Interviewer: What is the target?

Designer: A Kazal-like domain-containing protein from Trichuris suis, possibly just one domain of it. The site is mostly helical and rich in methionine. Every structure and binding change here is computed, and none has been measured.

Interviewer: The target sequence is: MKSVALLLLFAILFQQGVEIKAKAMLACMKEDCKESFDNASPCLKNNKESGCKQKFASYMQCMNKCNR

The starting binder, an antibody Fv, is: VH: EVQLVESGPALVKPTQTLTLTCSFSGFSLAENMAQISWIRQPPGKALEWLALIQQFGSYDYITYSSSLKTRLTISKDTSKSQVVLTMTNMDPVDTATYYCARKPFSILVPGQRLDLWGRGTLVTVSS VL: QPVLTQPPSASGTPGQRVTISCSGSSSNIGDNSVSWYQQVPGTAPKLLIYGNDDRPSGVPDRFSGSKSATSASLAISGLQSEDEADYYCAAVDDSLGNGWVFGGGTKLTVL

Co-folded model of the target and the binder:
């Protein structure tokens, strides 16, 4: 009984560590990459917009910086 | 089952163009934002990154090793689940095992990593 | 020349703890997480550590990693004969547009 409860508590604390990193990555993508996403998003509607390759490259680089 | 398999010629003559194919299964470049990189390893020597491709929507993000970029072209064939690398003007110093490897993109499991590697294919450049 | 610097070799006896260092710069290890790869001779590299200190499923907890500033370290405790392999550190480099840089590799011998 006590050993099972301790193991369950350890598993919950370990899982919370994973959730914290996931929340941090998502927040970074939403907040830090907002400008690069907004610059690139018109290219989803029209891939002939000026500089679309560079705009997507900037967004991709920003998302990769969030993937710590 | 998720896997990568490299294929291409085992022997290439100097000055010829090498074409390597990475066939992948069990994941999608489009749906997962996964990246495929090519890495080579000369016999008994260190790993050297060559190129990558990562799909986002209808765009491909592509980057090359700065020292080799004039000789390299990477592309994909989505219908065949393949990534292709070409390398021009082969020389005996390019003899190596060539690997393709995957970088996943996962918000649930963050951290940049090459989590899946092919077995590699040895390419010998010799007259 | 490899962009990341590792000692070319390391050794230990079974049961000991061994560390392998990896030194980089601000554009790679400074700004980006480190991953480590184990390569048994004749085989492809296998992911061992990512995110500086995270272990993928199936990697024993005697493997651990750390990072400080522009340097990283892999530690192997309880050294075993099957740990004899080459070990590579790697990171993405900002100056390469998400390109990868590798260390020169460390050959670990179990005595």
């Amino acid at each position: 009984m006590k050993s099972v409860a301790l193991l369950l508590l350890f598993a919950i604390l370990f899982q919370q560590g994973v959730e914290i990193k996931a929340k941090a990555m998502l927040a970074c993508m939403k907040e830090d990459c907002k400008e690069s996403f907004d610059n690139a998003s018109p290219c989803l509607k029209n891939n002939k917009e000026s500089g679309c390759k560079q705009k997507f490259a900037s967004y991709m680089q920003c998302m990769n910086k969030c993937n710590r | 089952e998720v896997q990568l398999v490299e294929s291409g010629p085992a022997l290439v003559k100097p000055t010829q163009t090498l074409t390597l194919t990475c066939s992948f299964s069990g994941f999608s470049l489009a749906e997962n934002m996964a990246q495929i990189s090519w890495i080579r390893q000369p016999p008994g020597k260190a790993l050297e990154w060559l190129a990558l491709i990562q799909q986002f929507g209808s765009y491909d993000y592509i980057t090359y090793s700065s020292s080799l970029k004039t000789r390299l072209t990477i592309s994909k064939d989505t219908s065949k689940s393949q990534v292709v690398l070409t390398m021009t003007n082969m020389d005996p110093v390019d003899t190596a095992t060539y690997y393709c490897a995957r970088k996943p993109f996962s918000i649930l499991v963050p951290g940049q990593r090459l989590d899946l590697w092919g077995r590699g294919t040895l390419v010998t450049v010799s007259s | 020349q490899p962009v990341l610097t590792q000692p070319p070799s390391a050794s230990g006896t079974p049961g000991q703890r061994v560390t392998i260092s990896c030194s980089g710069s601000s554009s790679n290890i400074g700004d980006n997480s480190v991953s480590w790869y184990q390569q048994v001779p004749g085989t492809a590299p296998k992911l061992l550590i990512y995110g500086n200190d995270d272990r993928p499923s199936g990697v024993p907890d005697r493997f651990s990693g750390s990072k400080s500033a522009t340097s990283a370290s892999l530690a192997i405790s309880g050294l075993q004969s099957e740990d004899e392999a080459d070990y590579y550190c790697a990171a993405v480099d900002d100056s390469l547009g998400n390109g990868w840089v590798f260390g020169g590799g460390t050959k670990l011998t179990v005595l």

Numbering runs sequentially along each chain. How do they meet?

Designer: Heavy CDR-H2 covers target Phe56 and Met60, while CDR-H3 lies against target Met25 and Met29. Each candidate is compared with the baseline, the best design so far.

Interviewer: Heavy Leu108 grazes target Val18 and Ala22. What's the likely effect of Leu108 to Tyr?

Designer: Likely a loss in binding. The model cannot place this candidate reliably, and such light contacts don't explain why.

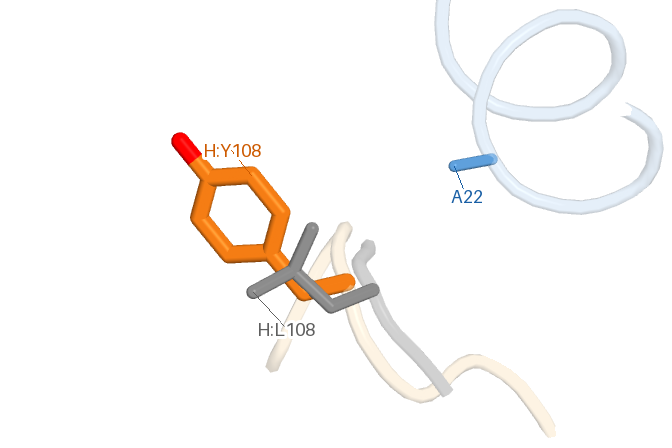
Heavy Leu108 to Tyr near target Ala22, with the old side chain gray, the new one orange and target residues blue. In every panel, a dashed line is a polar contact in that particular model; some don't hold up in repeat predictions, and the text doesn't count them.

Interviewer: Heavy Pro110 rests against target Lys21 and Met25, light Ser33 brushes target Arg68, and light Asp54 forms a salt bridge with Lys21. Keep or cut Pro110 to Lys, Ser33 to Phe and Asp54 to Leu together?

Designer: Cut; predicted binding worsens greatly, with no dependable pose. Leucine cannot form that salt bridge, but no edit can be singled out.

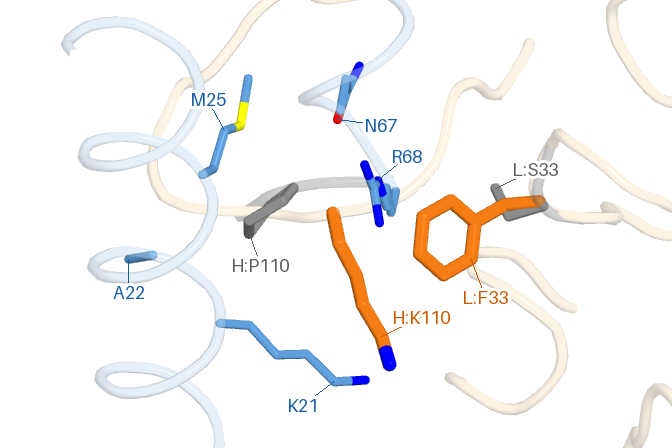
Heavy Pro110 to Lys and light Ser33 to Phe, overlaid on the baseline pose near target Lys21, Met25 and Arg68.

Interviewer: After heavy Leu108 to Phe, beside target Val18 and Ala22, does the binder bind more or less avidly?

Designer: Less avidly, the model suggests, and its placement is uncertain. Phenylalanine lacks tyrosine's hydroxyl, so the ring itself may suit this loop poorly.

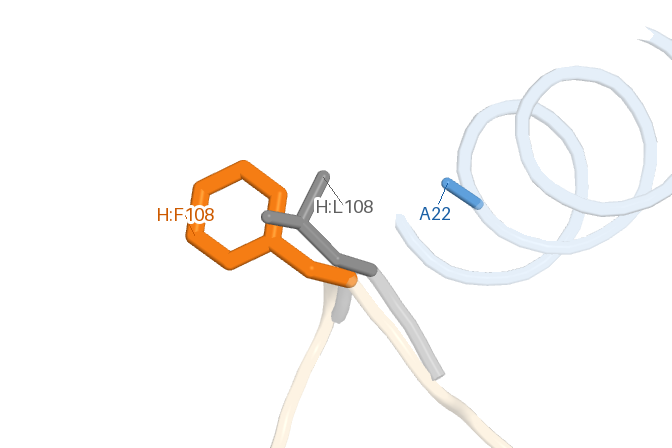
Heavy Leu108 to Phe near target Ala22.

Interviewer: Heavy Phe105 contacts target Met25 and Met29, and light Gly51 skims target Arg68. Would Phe105 to Tyr and Gly51 to His, plus heavy Leu108 to Phe, compromise the hold?

Designer: Yes, likely compromising it, and no clear pose emerges. Leu108 to Phe already loses alone, so the other two remain unjudged.

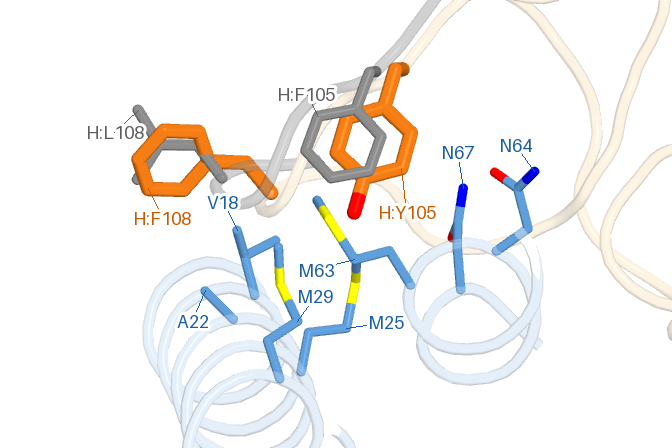
Heavy Phe105 to Tyr and Leu108 to Phe near target Ala22, Met25 and Met29.

Interviewer: Heavy Tyr61 lies against target Ala57 and Met60 and hydrogen-bonds to Gln61. True or false: Tyr61 to His makes a weaker binder.

Designer: True, it is predicted to be much weaker, with no settled pose. The smaller, more polar ring probably covers that surface less well.

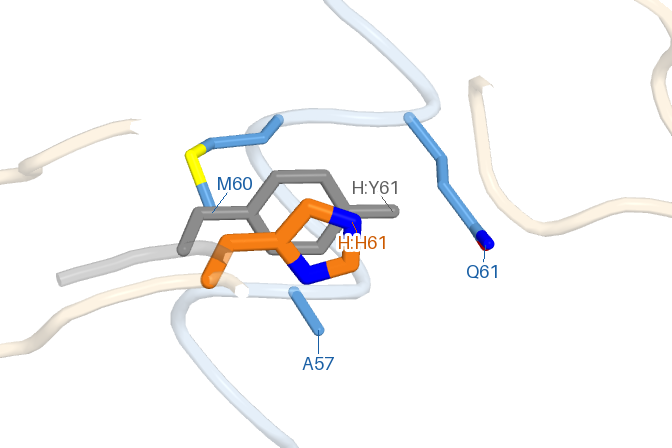
Heavy Tyr61 to His near target Ala57, Met60 and Gln61.

Interviewer: Heavy Gly111's backbone hydrogen-bonds to target Asn67. Heavy Gln112 touches Asn67 and bonds to target Asn64's backbone. What's the likely effect of Gly111 to Asp and Gln112 to Arg, with light Gly51 to Gln beside target Arg68?

Designer: Likely a loss, and the arrangement is unresolved. Those hydrogen bonds may be disturbed, though the edits can't be separated.

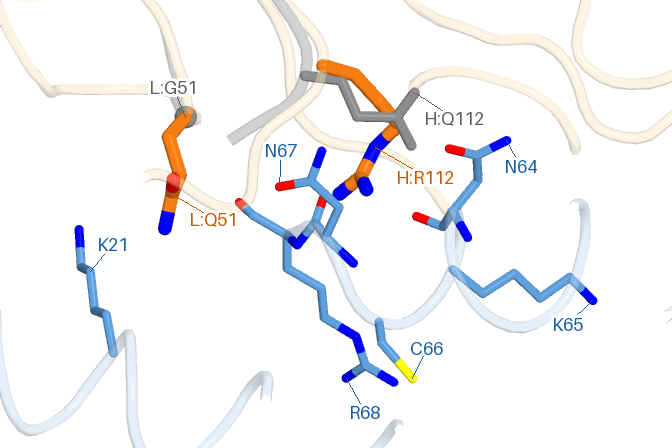
Heavy Gln112 to Arg and light Gly51 to Gln, overlaid on the baseline pose near target Asn64, Asn67 and Arg68.

Interviewer: Give me a call on heavy Gly111 to Arg alone, at that backbone bond to target Asn67.

Designer: Cut; computed binding drops sharply, without a trustworthy pose. Glycine allows backbone angles that other residues resist, and this loop may need them.

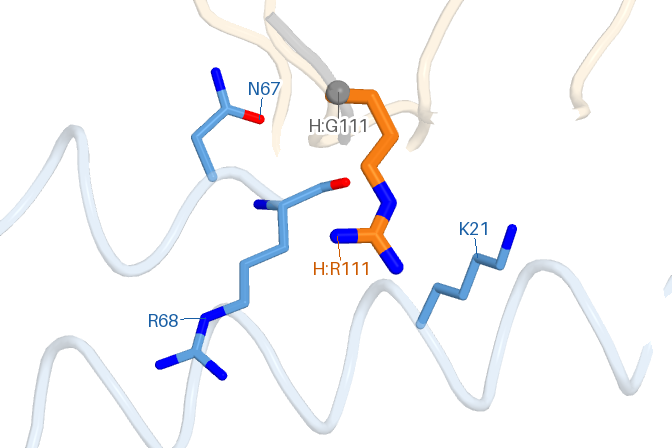
Heavy Gly111 to Arg, overlaid on the baseline pose near target Lys21, Asn67 and Arg68.

Interviewer: After heavy Pro110 to Glu, against target Lys21 and Met25, is binding more or less avid?

Designer: Far less avid, by prediction, and the model finds no firm placement. Glutamate could pair with lysine, but proline's rigid ring may matter more in this pose.

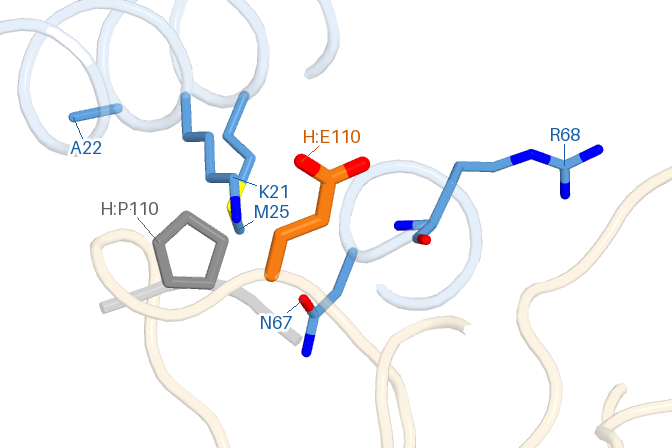
Heavy Pro110 to Glu near target Lys21 and Met25.

Interviewer: Heavy Tyr59 contacts target Asn47, Cys52 and Phe56. Would Tyr59 to Asn, with heavy Gly111 to Gln and Gln112 to Ser by target Asn64 and Asn67, compromise the hold?

Designer: Yes, likely severely, leaving the pose in doubt. An aromatic ring and the glycine disappear together, and either could matter.

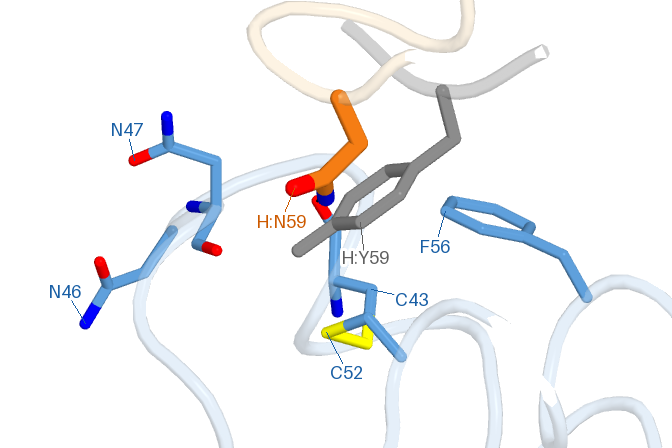
Heavy Tyr59 to Asn near target Asn47, Cys52 and Phe56.

Interviewer: Light Ser33 only brushes target Arg68. True or false: Ser33 to Thr makes a weaker binder.

Designer: False, it is predicted to be stronger and becomes the baseline. Thr33 hydrogen-bonds to Arg68's backbone, perhaps because its added methyl helps orient the hydroxyl. Heavy Ile107 also gains target Ala22, and heavy Gln112 bonds to target Asn67's backbone.

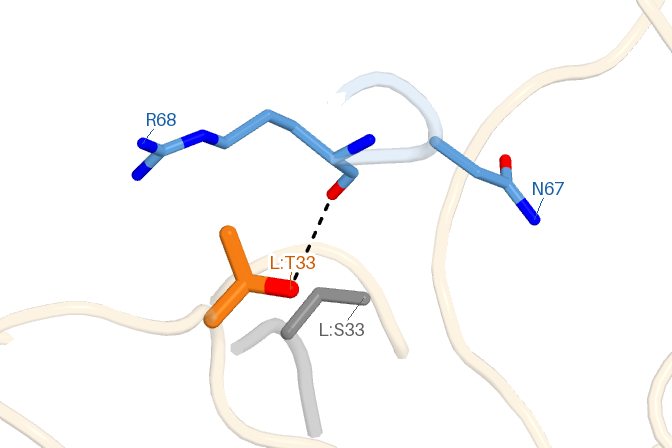
Light Ser33 to Thr near target Asn67 and Arg68.

Interviewer: Heavy Pro110 still meets target Lys21 and Met25. What's the likely effect of Pro110 to Ala?

Designer: Likely a large loss, with no reliable placement. Even a small, uncharged replacement fares poorly here, so charge alone seems an insufficient explanation.

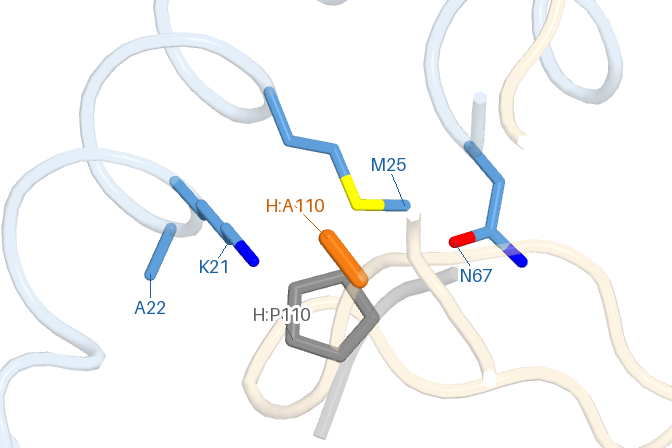
Heavy Pro110 to Ala near target Lys21 and Met25.

Interviewer: And heavy Pro110 to Leu, at the same contacts: keep, cut, or indifferent?

Designer: Cut; modelled binding worsens greatly, and the pose is again uncertain. More hydrophobic bulk is no substitute, suggesting this baseline relies on proline's shape.

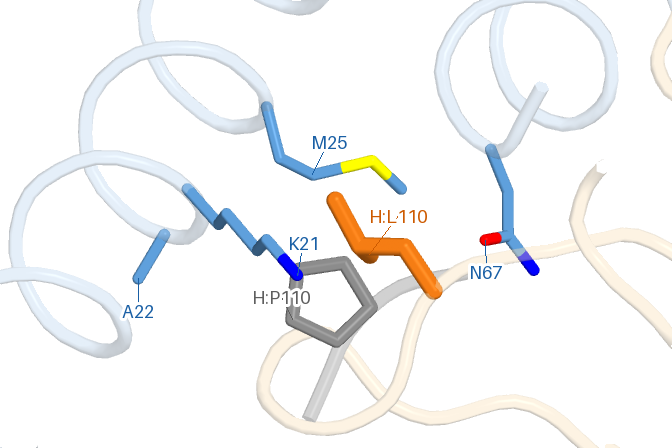
Heavy Pro110 to Leu near target Lys21 and Met25.

Interviewer: On this baseline, heavy Leu108 grazes only target Val18. After Leu108 to Phe, is binding more or less avid?

Designer: Less avid, the model suggests. The ring makes no lasting target contact, so its bulk apparently buys nothing.

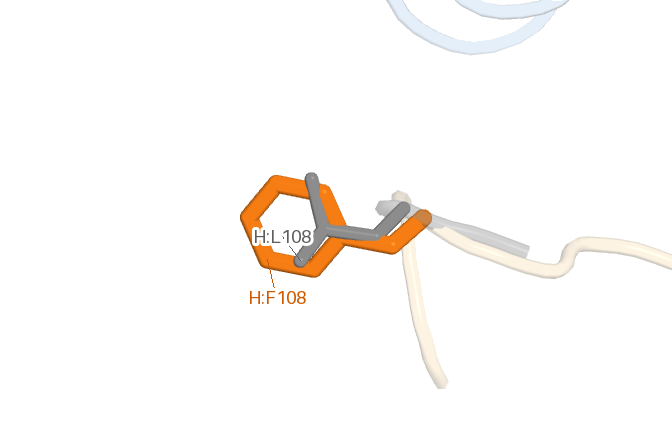
Heavy Leu108 to Phe, with no target residue close enough to draw.

Interviewer: Heavy Ala34 has no steady target contact, heavy Lys103 skims target Asn64, and heavy Pro110 meets target Lys21 and Met25. Would Ala34 to Pro, Lys103 to Arg and Pro110 to Ala compromise the hold?

Designer: Unlikely; the hold is predicted to tighten, and all three enter the baseline. The pose shifts. Arg103 hydrogen-bonds to Asn64, Ala110 just reaches target Asn67, and Pro34 stays out of contact. Heavy Phe56 trades target Met60 for Phe37 and Ala40, while heavy Gln54 loses a bond to Asn64 and gains target Phe56.

Alanine loses alone, so one or both companion edits presumably allow a fit that no longer needs proline at 110.

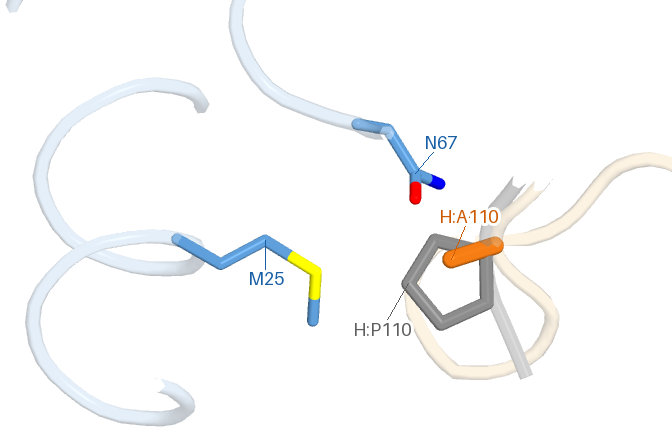
Heavy Pro110 to Ala near target Met25 and Asn67, with the old binder overlaid on the new pose.

Interviewer: Heavy Ile107 now contacts target Met29. True or false: Ile107 to Tyr makes a weaker binder.

Designer: False, predicted binding strengthens, giving a new baseline. Tyr107 meets target Phe37, plausibly a favorable pairing of aromatic rings. Heavy Phe105 also gains target Tyr59, and heavy Ala110 gains target Met63.

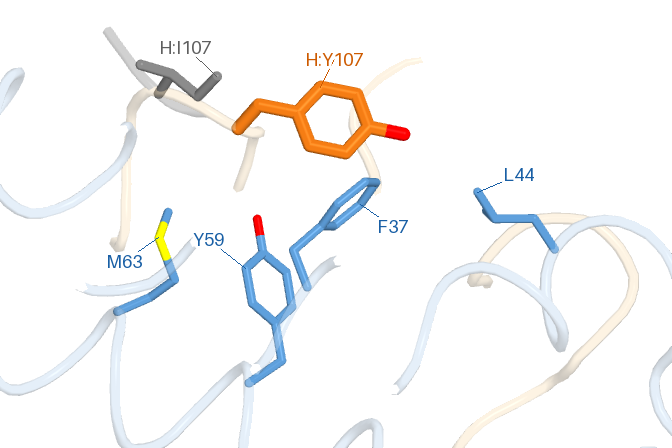
Heavy Ile107 to Tyr near target Phe37, Leu44, Tyr59 and Met63, with the old binder overlaid on the new pose.

Interviewer: Heavy Tyr61 now covers target Lys53, Phe56 and Ala57, heavy Ala110 touches target Met63, and light Gly51 has no steady contact. What's the likely effect of Tyr61 to His, Ala110 to Asn and Gly51 to Ser?

Designer: Likely a large loss. The pose moves, His61 only skims those three residues, Asn110 meets target Asn67, and Ser51 stays clear. Heavy Tyr59 and Ile62 both lose Lys53. Histidine is a suspect, given its earlier result, but isn't isolated here.

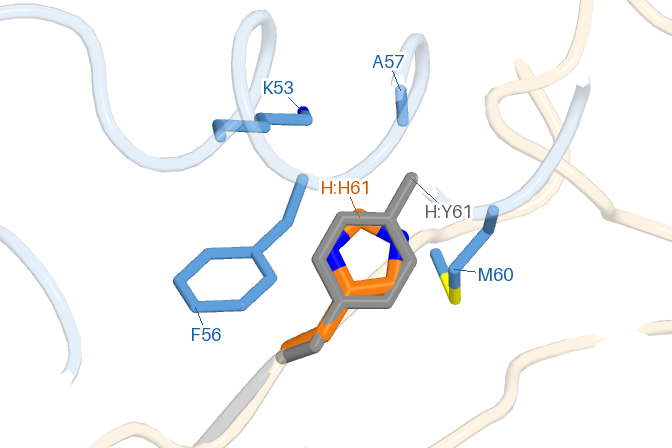
Heavy Tyr61 to His near target Lys53, Phe56 and Ala57, with the old binder overlaid on the new pose.

Interviewer: Heavy Phe56 nestles among target Phe37, Ala40, Ser41, Cys43, Leu44 and Phe56. Your call on heavy Phe56 to Ile?

Designer: Cut; computed binding falls steeply, with no convincing pose. Isoleucine is hydrophobic too, but probably cannot fill that pocket as a broad, flat ring does.

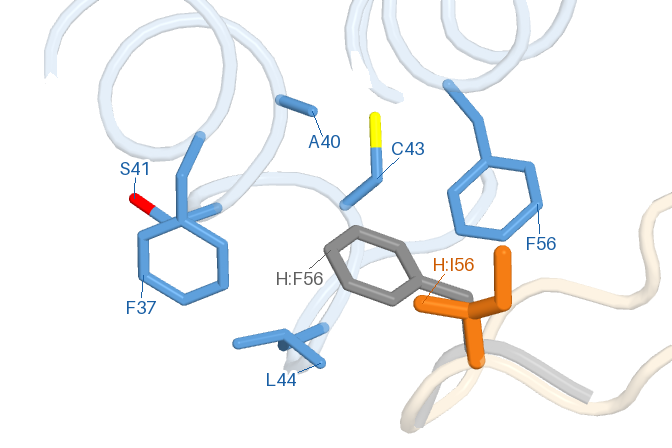
Heavy Phe56 to Ile, overlaid on the baseline pose near target Phe37, Leu44 and Phe56.

Interviewer: Heavy Leu108 now lies against target Leu26 and Lys30. After Leu108 to Ser, is binding more or less avid?

Designer: Much less avid, by prediction. Ser108 makes no steady contact, heavy Tyr107 slips from target Phe37 to Met29, and heavy Phe105 loses target Tyr59. A new salt bridge from light Asp94 to target Lys65 doesn't compensate. Leucine's nonpolar contacts probably help seat the whole loop.

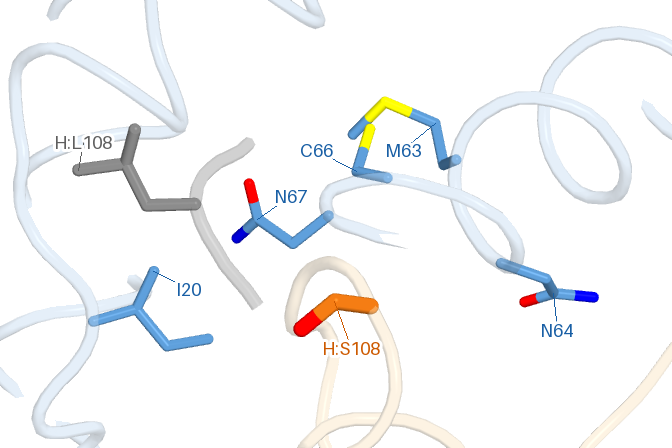
Heavy Leu108 to Ser near target Met63, Asn64 and Asn67, with the old binder overlaid on the new pose.

Interviewer: Which design comes out best?

Designer: The one carrying light Ser33 to Thr and heavy Ala34 to Pro, Lys103 to Arg, Ile107 to Tyr and Pro110 to Ala. It is predicted to bind far better than the start, with a confidently modelled interface.

Its sequence is: VH: EVQLVESGPALVKPTQTLTLTCSFSGFSLAENMPQISWIRQPPGKALEWLALIQQFGSYDYITYSSSLKTRLTISKDTSKSQVVLTMTNMDPVDTATYYCARRPFSYLVAGQRLDLWGRGTLVTVSS VL: QPVLTQPPSASGTPGQRVTISCSGSSSNIGDNTVSWYQQVPGTAPKLLIYGNDDRPSGVPDRFSGSKSATSASLAISGLQSEDEADYYCAAVDDSLGNGWVFGGGTKLTVL

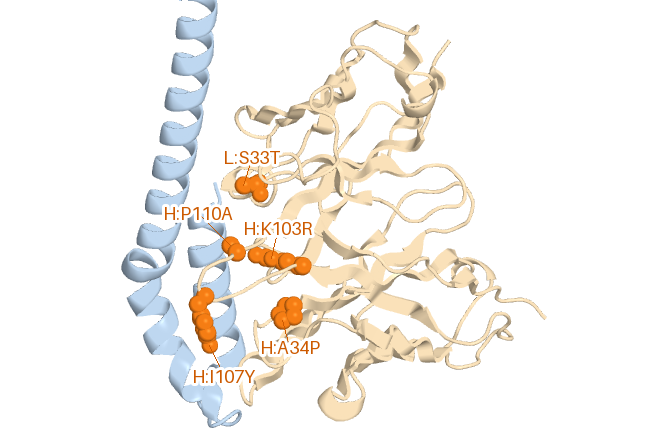
The final complex, with the target pale blue, the binder pale orange and changed side chains as orange spheres.

Interviewer: What does this target want from a binder?

Designer: The predictions favor aromatic rings against its helices: heavy Phe56 in the pocket by target Phe37 and Leu44, heavy Tyr59 and Tyr61 around target Lys53, heavy Phe105 against target Met60 and Met63, and heavy Tyr107 on Phe37. Heavy 108 suits leucine, facing target Leu26 and Lys30.

Polar groups complete the fit. Heavy Ser58 hydrogen-bonds to the target backbone around Leu44, while heavy Arg103, heavy Gln112 and light Asn98 bond to target Asn64.

The predictions disfavor shrinking heavy Phe56 or Tyr61, putting a ring or serine at heavy 108, and, in the starting pose, replacing heavy Gly111 or changing heavy Pro110 alone. Alanine at 110 is favored only alongside its companion edits.